A minibinder for Rickettsia canadensis peptide deformylase

The surface this binder covered on peptide deformylase from Rickettsia canadensis ran from a largely acidic loop, across a hydrophobic patch built around a tryptophan, to a site where glycines offered backbone hydrogen bonds. The binder spanned it with two helices and a short C-terminal tail, 63 residues in all.

Here is the target: MSILPIVTAPDERLKQKSHRVLEVTDQTRKFMDDMLKTMYHEDAAGLAAVQVGILKRILVIDIKDHDPVERPKDFYPLFIVNPDIIDKSEELVTANEGCISVPRQRVEVARPESIKIKYLDYHNKQQELEANDWLARVIQHEYDHLEGKLMIDYLSSLKRDVVLRKLKKLKNNIV

And here is the starting binder: RKPTFAERMFEKFPKMKLRVAARDLREALEAGDGEGAREAAERYAYLVANRDEILERYLRLQF

Backbone model:
Amino acid sequence: MSILPIVTAPDERLKQKSHRVLEVTDQTRKFMDDMLKTMYHEDAAGLAAVQVGILKRILVIDIKDHDPVERPKDFYPLFIVNPDIIDKSEELVTANEGCISVPRQRVEVARPESIKIKYLDYHNKQQELEANDWLARVIQHEYDHLEGKLMIDYLSSLKRDVVLRKLKKLKNNIV
Amino acid sequence: RKPTFAERMFEKFPKMKLRVAARDLREALEAGDGEGAREAAERYAYLVANRDEILERYLRLQF
């Protein structure tokens, strides 16, 4: 069990598209367990593998403490490998988002209210999930990471550039 | 003004969690599960006593 180092903007790995995984093996599960521990350590709702420097299409999600929908026992944590978004609502909702890879920033983002995804789970089994509200939003946020997209990419290019300069200064610890 | 997304979710979440904790407490008491009853009661008490902190977490959720 390890806490993995967090990759923060403007690291170029965050701009890269992550690669599909052939199958979920014991090695994949060990990595996902480390991702989950890292996510909890950062007090985050989700984590994509690229945020710990690994360009694989793997997400971990736990919103048990924010989800207004009662779920089956052991529904969380979610382990999501090779996700494909196969349906999106026409209805969009705008909400305030934060990201551990973009520290100290929050962005208003419009996203579909609900989605349907296909993925491989922790046990290498194909699953489908219909999600709405918080769960849909978190899945889409993490999915964007797999596409090399950050929440700041929804800003104007001017505002995004200001944020990136702040993050570079913070990362270099220049006063 | 219209409630924000987070405000809408916060309206639903505590009510659901309180209902679940109360149900779990009742079921644990019926089963003679003292540890389960204590855990359910503690969850209920936490939700009641910490409403402002829970709202703050909703407003500052990190994805």
């Amino acid at each position: 069990m390890s806490i993995l180092p967090i990759v923060t903007a403007p690291d170029e790995r965050l701009k890269q598209k992550s690669h599909r995984v052939l199958e979920v093996t014991d090695q994949t599960r060990k990595f996902m367990d480390d991702m989950l521990k890292t996510m909890y350590h950062e007090d985050a709702a989700g984590l994509a593998a690229v945020q710990v420097g690994i360009l694989k299409r793997i997400l971990v999600i736990d919103i048990k403490d924010h989800d207004p929908v009662e779920r089956p026992k052991d529904f969380y944590p979610l382990f999501i490998v090779n996700p494909d978004i196969i349906d999106k609502s026409e209805e969009l909702v705008t909400a305030n988002e934060g990201c551990i890879s973009v520290p100290r920033q929050r962005v208003e983002v419009a996203r579909p209210e609900s989605i349907k995804i296909k993925y491989l789970d922790y046990h290498n089994k194909q699953q489908e999930l219909e999600a709405n509200d918080w769960l849909a939003r978190v899945i889409q946020h993490e999915y964007d990471h797999l596409e090399g997209k950050l929440m700041i990419d929804y800003l104007s290019s001017l505002k995004r550039d200001v944020v990136l300069r702040k993050l570079k200064k913070l990362k270099n610890n220049i006063v | 003004r219209k409630p924000t997304f987070a405000e809408r979710m916060f309206e639903k979440f505590p009510k659901m969690k309180l209902r679940v904790a109360a149900r779990d407490l009742r079921e644990a008491l019926e089963a003679g599960d003292g540890e389960g009853a204590r855990e359910a009661a503690e969850r209920y008490a936490y939700l009641v006593a910490n409403r402002d902190e829970i709202l703050e977490r909703y407003l500052r959720l990190q994805f």

However plausible, the structures and binding effects we will discuss are predictions, not measurements.

At the outset, the binder's first helix laid Phe5 and Met9 against target Trp134, then followed the target loop from Lys64 to Glu70. The second helix contributed Tyr58, and the tail ended in Phe63, whose backbone hydrogen-bonded to target Gly46 and Gly98. Each trial was built on and compared with the best design so far, which I will call the parent sequence.

The first trial, Y58F+L59K+F63L, probably reduced predicted binding. In the parent sequence, Tyr58 lay against target His66 and Trp134, Leu59 grazed target Arg106, and Phe63 nestled among target Glu97, Trp134, Arg137, Val138 and His141. The mutant could not be placed reliably, and no single mutation could be blamed.

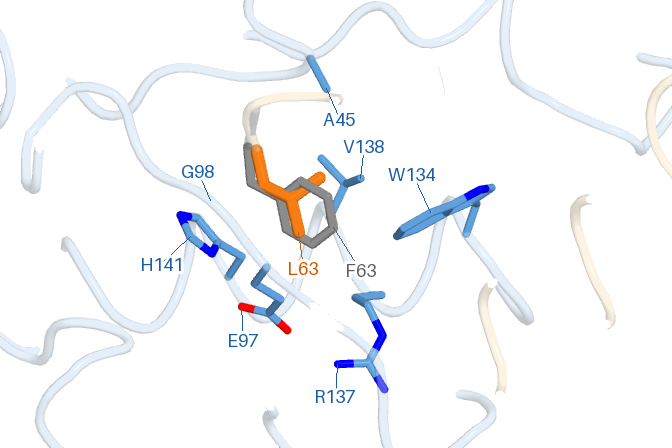
F63L near target Glu97, Trp134, Arg137 and His141, with the old side chain in gray, the new one in orange and target residues in blue. Dashes in these pictures mark polar contacts in a single prediction; some don't hold up in repeat predictions, and the text doesn't count them.

With F5V, in trial 2, computed binding went down. The binder's phenylalanine had covered target Val93, Ala95, Asp133 and Trp134. There was no dependable model of the new complex, but valine was presumably too small to span that patch.

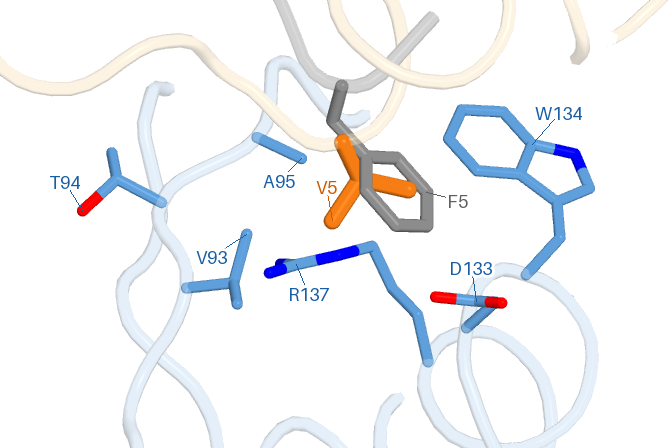
F5V beside target Val93, Ala95, Asp133 and Trp134.

Trial 3, V20K, was predicted to diminish binding. Val20, on the binder's first helix, had rested against target Glu70. You might expect a lysine to pair with that acid, but no trustworthy pose emerged to support the idea.

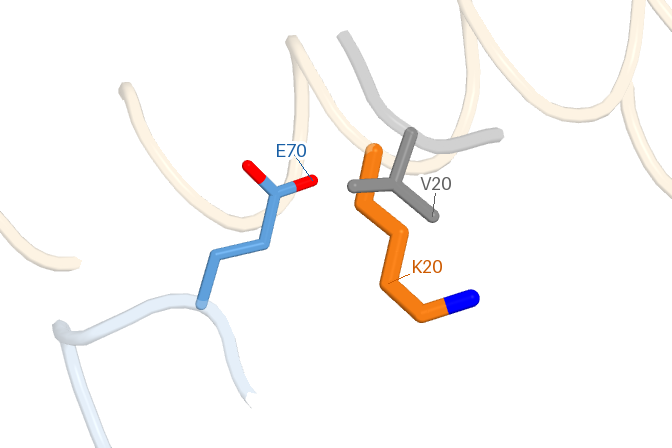
V20K beside target Glu70.

In trial 4, Y58F alone was predicted to boost binding. Removing the hydroxyl cost a hydrogen bond to the backbone of target His66, but the ring stayed against His66 and Trp134, and binder Phe5 gained contact with target Arg137. Perhaps that hydrogen bond had not repaid the cost of taking a hydroxyl out of water. This became the parent sequence.

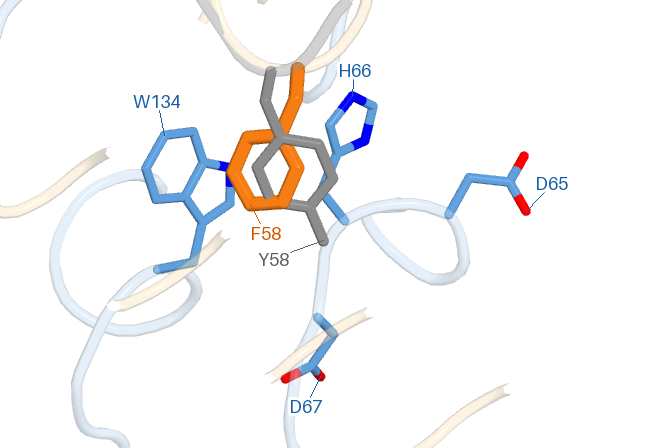
Y58F beside target His66 and Trp134.

Trial 5 combined F13Y+D24E+E53K, and predicted binding was slightly improved. Binder Tyr13 kept the old ring's packing along target Asp65 to Pro68 and added a hydrogen bond to the Asp65 backbone, while binder Leu59 lost a backbone hydrogen bond to target Arg106. Positions 24 and 53, one on each binder helix, made no lasting target contact before or after. The tyrosine was a tempting explanation, but it was not tested alone. All three mutations were carried forward.

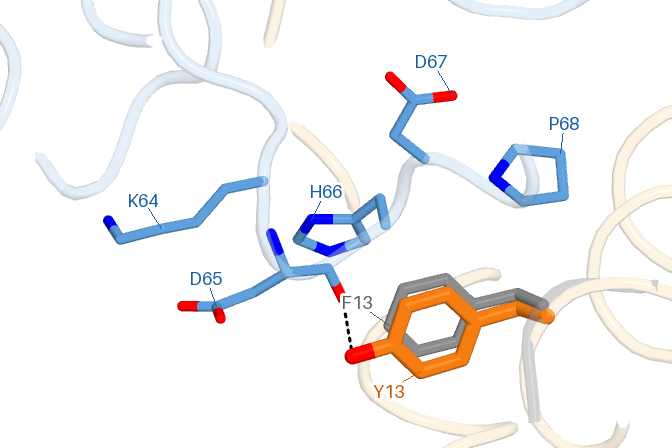
F13Y along target Asp65, His66, Asp67 and Pro68.

Q62E, in trial 6, was predicted to destabilize the complex severely. In the binder's tail, Gln62 had touched target Ala44, Gly98 and Ile100 and hydrogen-bonded to Arg106 and the Ala45 backbone. Glutamate has almost the same shape, so the cost may have come from partly burying a charge, even with an arginine nearby. The mutant's pose was too uncertain to check this.

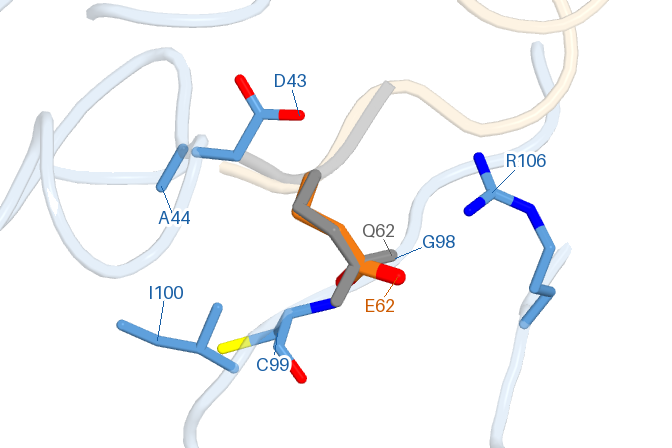
Q62E among target Ala44, Gly98, Ile100 and Arg106.

In trial 7, R8T+R23H+R57Y sent computed binding sharply down. Binder Arg23 had formed a salt bridge with target Glu70, whereas binder Arg8 and Arg57 had only brushed target Val93 and His66, respectively. A shorter, mostly neutral histidine would struggle to keep that bridge, but with three mutations and no reliable pose, the cause stayed open.

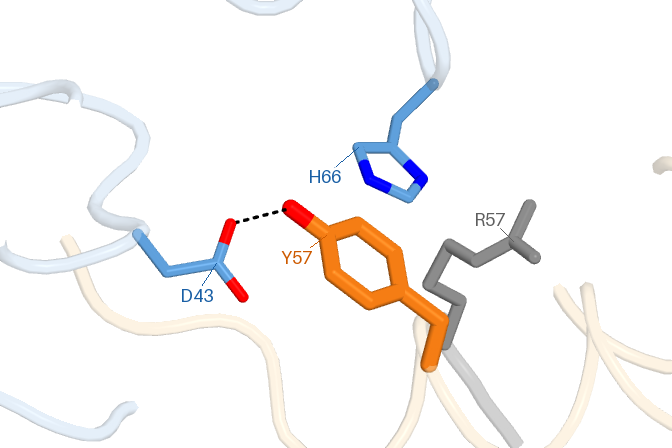
R57Y near target Asp43 and His66.

Trial 8 took F63L by itself, and it was predicted to be helpful. Leucine gave up contact with target Val138 but still sat against Glu97, Trp134, Arg137 and His141. Its backbone kept the hydrogen bond to target Gly98 and recovered the one to Gly46, which the parent sequence had by then lost. A smaller hydrophobic side chain may have let the tail settle more comfortably. The mutation was kept.

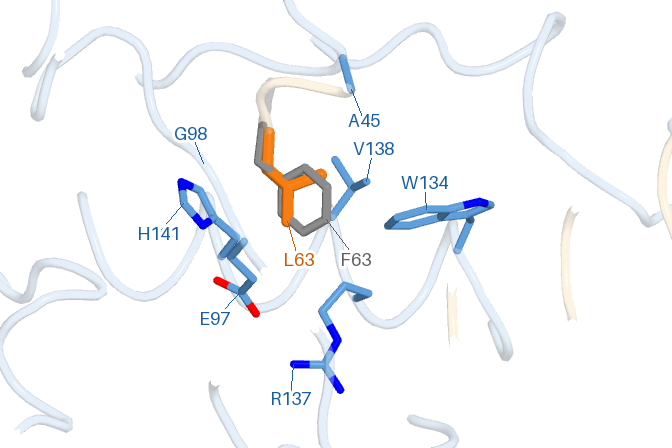
F63L among target Glu97, Gly98, Trp134, Arg137, Val138 and His141.

Trial 9 took L59K by itself, and it was predicted to be harmful. Where leucine on the second helix had only skimmed target Arg106, the backbones of binder Lys59 and Arg60 now hydrogen-bonded to it. Those gains did not explain the result, though placing a positive charge near an arginine might. In hindsight, L59K was a plausible suspect in the first trial.

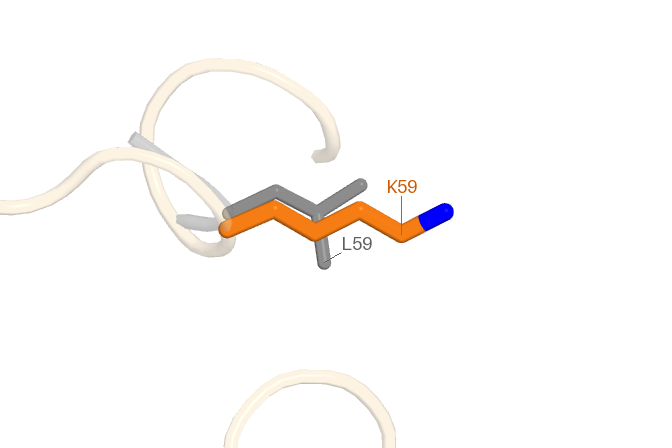
L59K on the binder, with no target residue near enough to draw.

Predicted binding was greatly reduced by Y13W+V20S+L61Q in trial 10. Binder Trp13 kept the hydrogen bond to target Asp65, but its packing shrank to His66. Binder Ser20 traded packing for a hydrogen bond with target Glu70. In the tail, Gln61 lay against target Ala44 and Ala45 and hydrogen-bonded to His66, but lacked leucine's contact with Trp134. Elsewhere, binder Arg57 gained a salt bridge to target Asp43, while binder Phe5 and Met9 lost some packing. Taken together, the new polar contacts apparently could not replace the close hydrophobic fit.

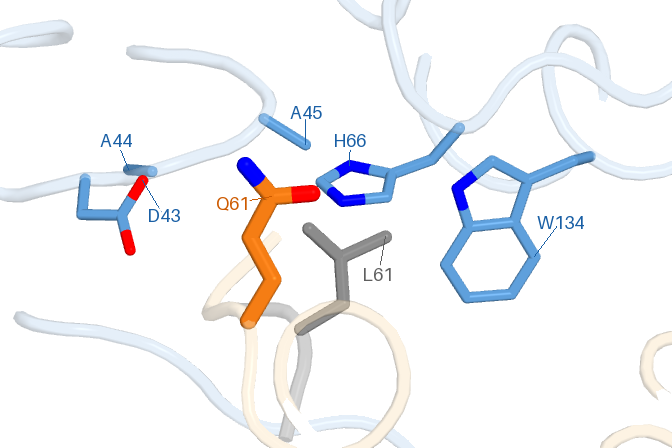
L61Q near target Ala44, Ala45, His66 and Trp134.

Trial 11, F5D, was predicted to diminish binding greatly. A short, charged side chain replaced the ring that had covered target Val93, Ala95 and Trp134, and the binder no longer had a well-defined position. Lost hydrophobic contact was a likely cause, perhaps compounded by repulsion from target Asp133.

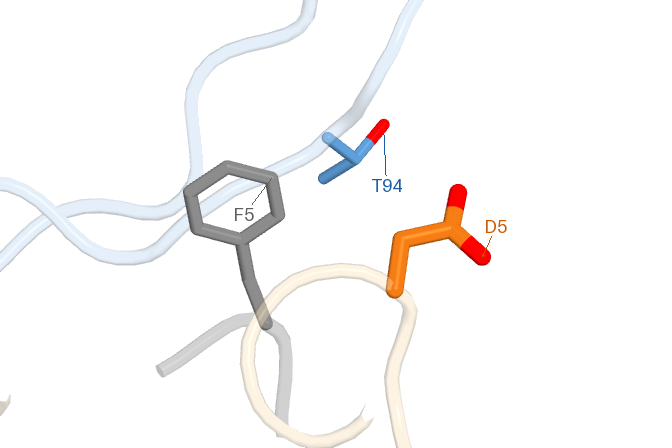
F5D near target Thr94, with the old binder laid onto the new pose.

Computed binding went down with R57N in trial 12. By this stage Arg57, on the binder's second helix, lay along target Asp65 and His66 and hydrogen-bonded to the Asp65 backbone. Asparagine hardly reached His66, and binder Gln62 lost contact with target Ala44. Arginine's length seemed to matter for reaching this loop.

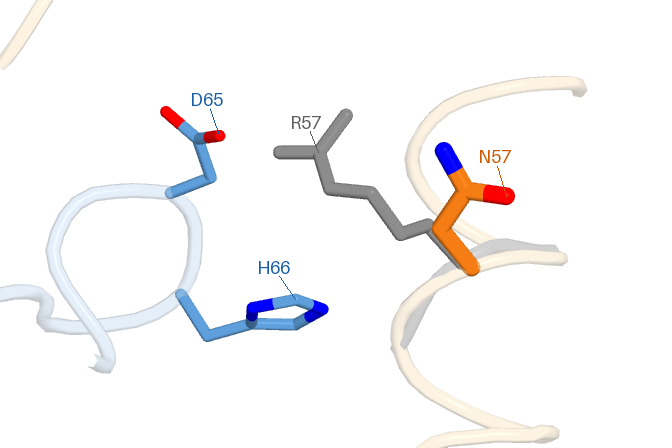
R57N beside target Asp65 and His66.

In trial 13, M9L+V20K+R23N was predicted to destabilize the complex badly. Binder Met9 had fitted against target Pro68, Asp133 and Trp134, while binder Val20 and Arg23 had both engaged target Glu70. No convincing pose was found. V20K had already fared poorly alone, but each mutation's share here was unknown.

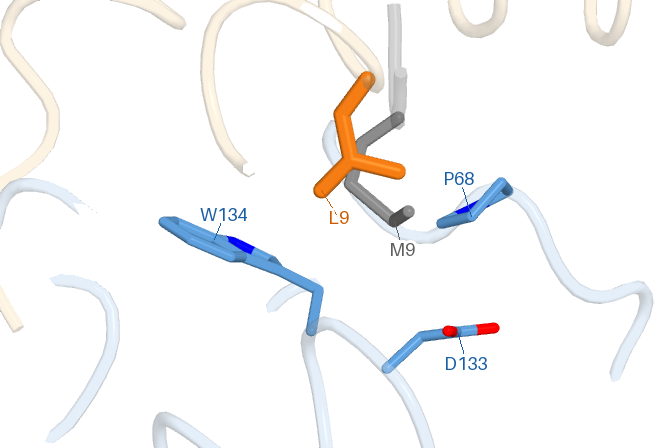
M9L among target Pro68, Asp133 and Trp134.

With F5L, in trial 14, predicted binding was greatly reduced. Leucine still touched target Val93, Ala95 and Trp134, exchanging Asp133 for Arg137. Binder Arg57 swapped its hydrogen bond to target Asp65 for a salt bridge, and binder Gln62 hydrogen-bonded to the backbone of target Cys99 instead of Arg106. A flat ring may suit the patch better than a branched chain, although the contacts did not explain so large a drop.

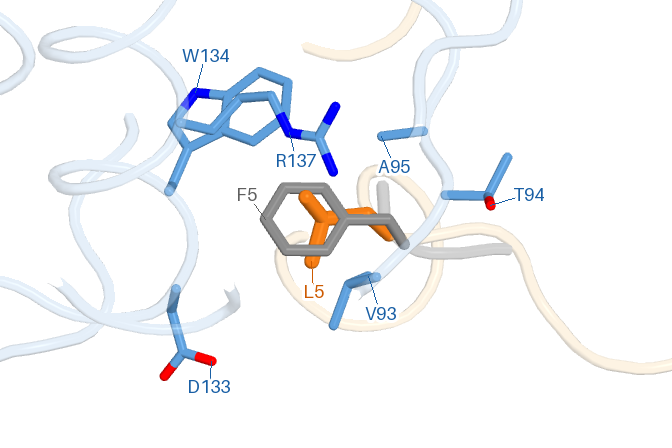
F5L beside target Val93, Ala95, Trp134 and Arg137.

Trial 15, P14M, was predicted to boost binding substantially. Neither residue made persistent contact with the target, and binder Met9 even lost its contact with target Pro68, so the interface offered no explanation. But proline lacks the backbone amide hydrogen that a helix relies on, and replacing it may have steadied the first helix. This became the parent sequence.

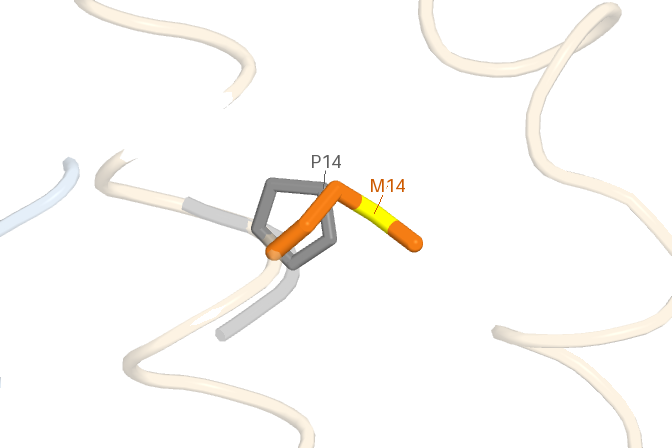
P14M on the binder, with no target residue near enough to draw.

In trial 16, F5I was predicted to be harmful. Isoleucine held on to target Val93 and Ala95 but missed Asp133 and Trp134, and some contacts in and near the binder's tail shifted. Hydrophobic character alone did not appear sufficient here.

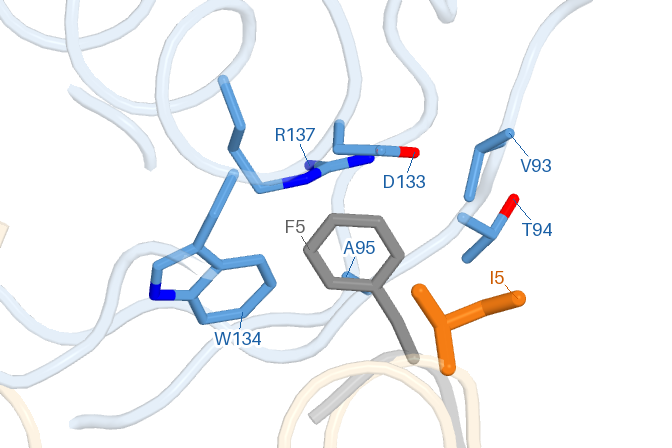
F5I beside target Val93, Ala95, Asp133 and Trp134.

The best design overall was therefore the one from trial 15, carrying F13Y+P14M+D24E+E53K+Y58F+F63L. Its predicted binding was greatly improved over the start, and its interface was modelled with confidence.

Here is its sequence: RKPTFAERMFEKYMKMKLRVAARELREALEAGDGEGAREAAERYAYLVANRDKILERFLRLQL

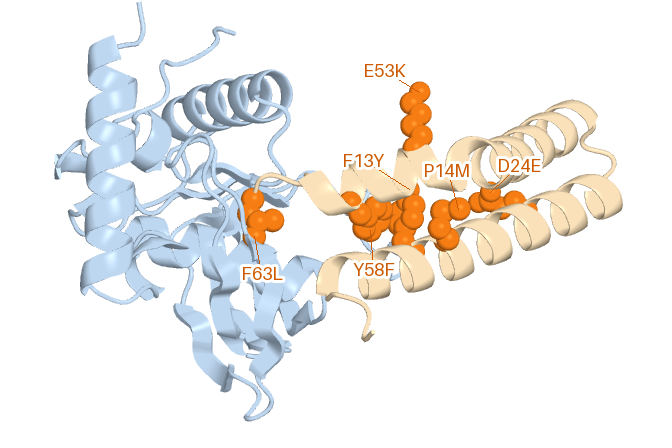
The whole final complex, with the target in pale blue, the binder in pale orange and side chains that differ from the start as orange spheres.

So what did this target want from a binder? At the patch around target Trp134, the predictions favored phenylalanine at binder position 5, where valine, aspartate, leucine and isoleucine all fell short. Binder Met9 and Leu61 added hydrophobic packing, and position 58 did better with phenylalanine than with tyrosine. Along the target's acidic loop, the favored binder had an aromatic ring at 13, valine rather than lysine at 20, a salt-bridging arginine at 23 and a long-reaching arginine at 57.

In the binder's tail, the predictions favored neutral glutamine at 62 and leucine at 63, with backbone hydrogen bonds to target Ala45, Gly46 and Gly98. They argued against an acid at binder position 5 or 62, against lysine at 59, and against proline within the helix at 14, where methionine did far better without any steady contact of its own.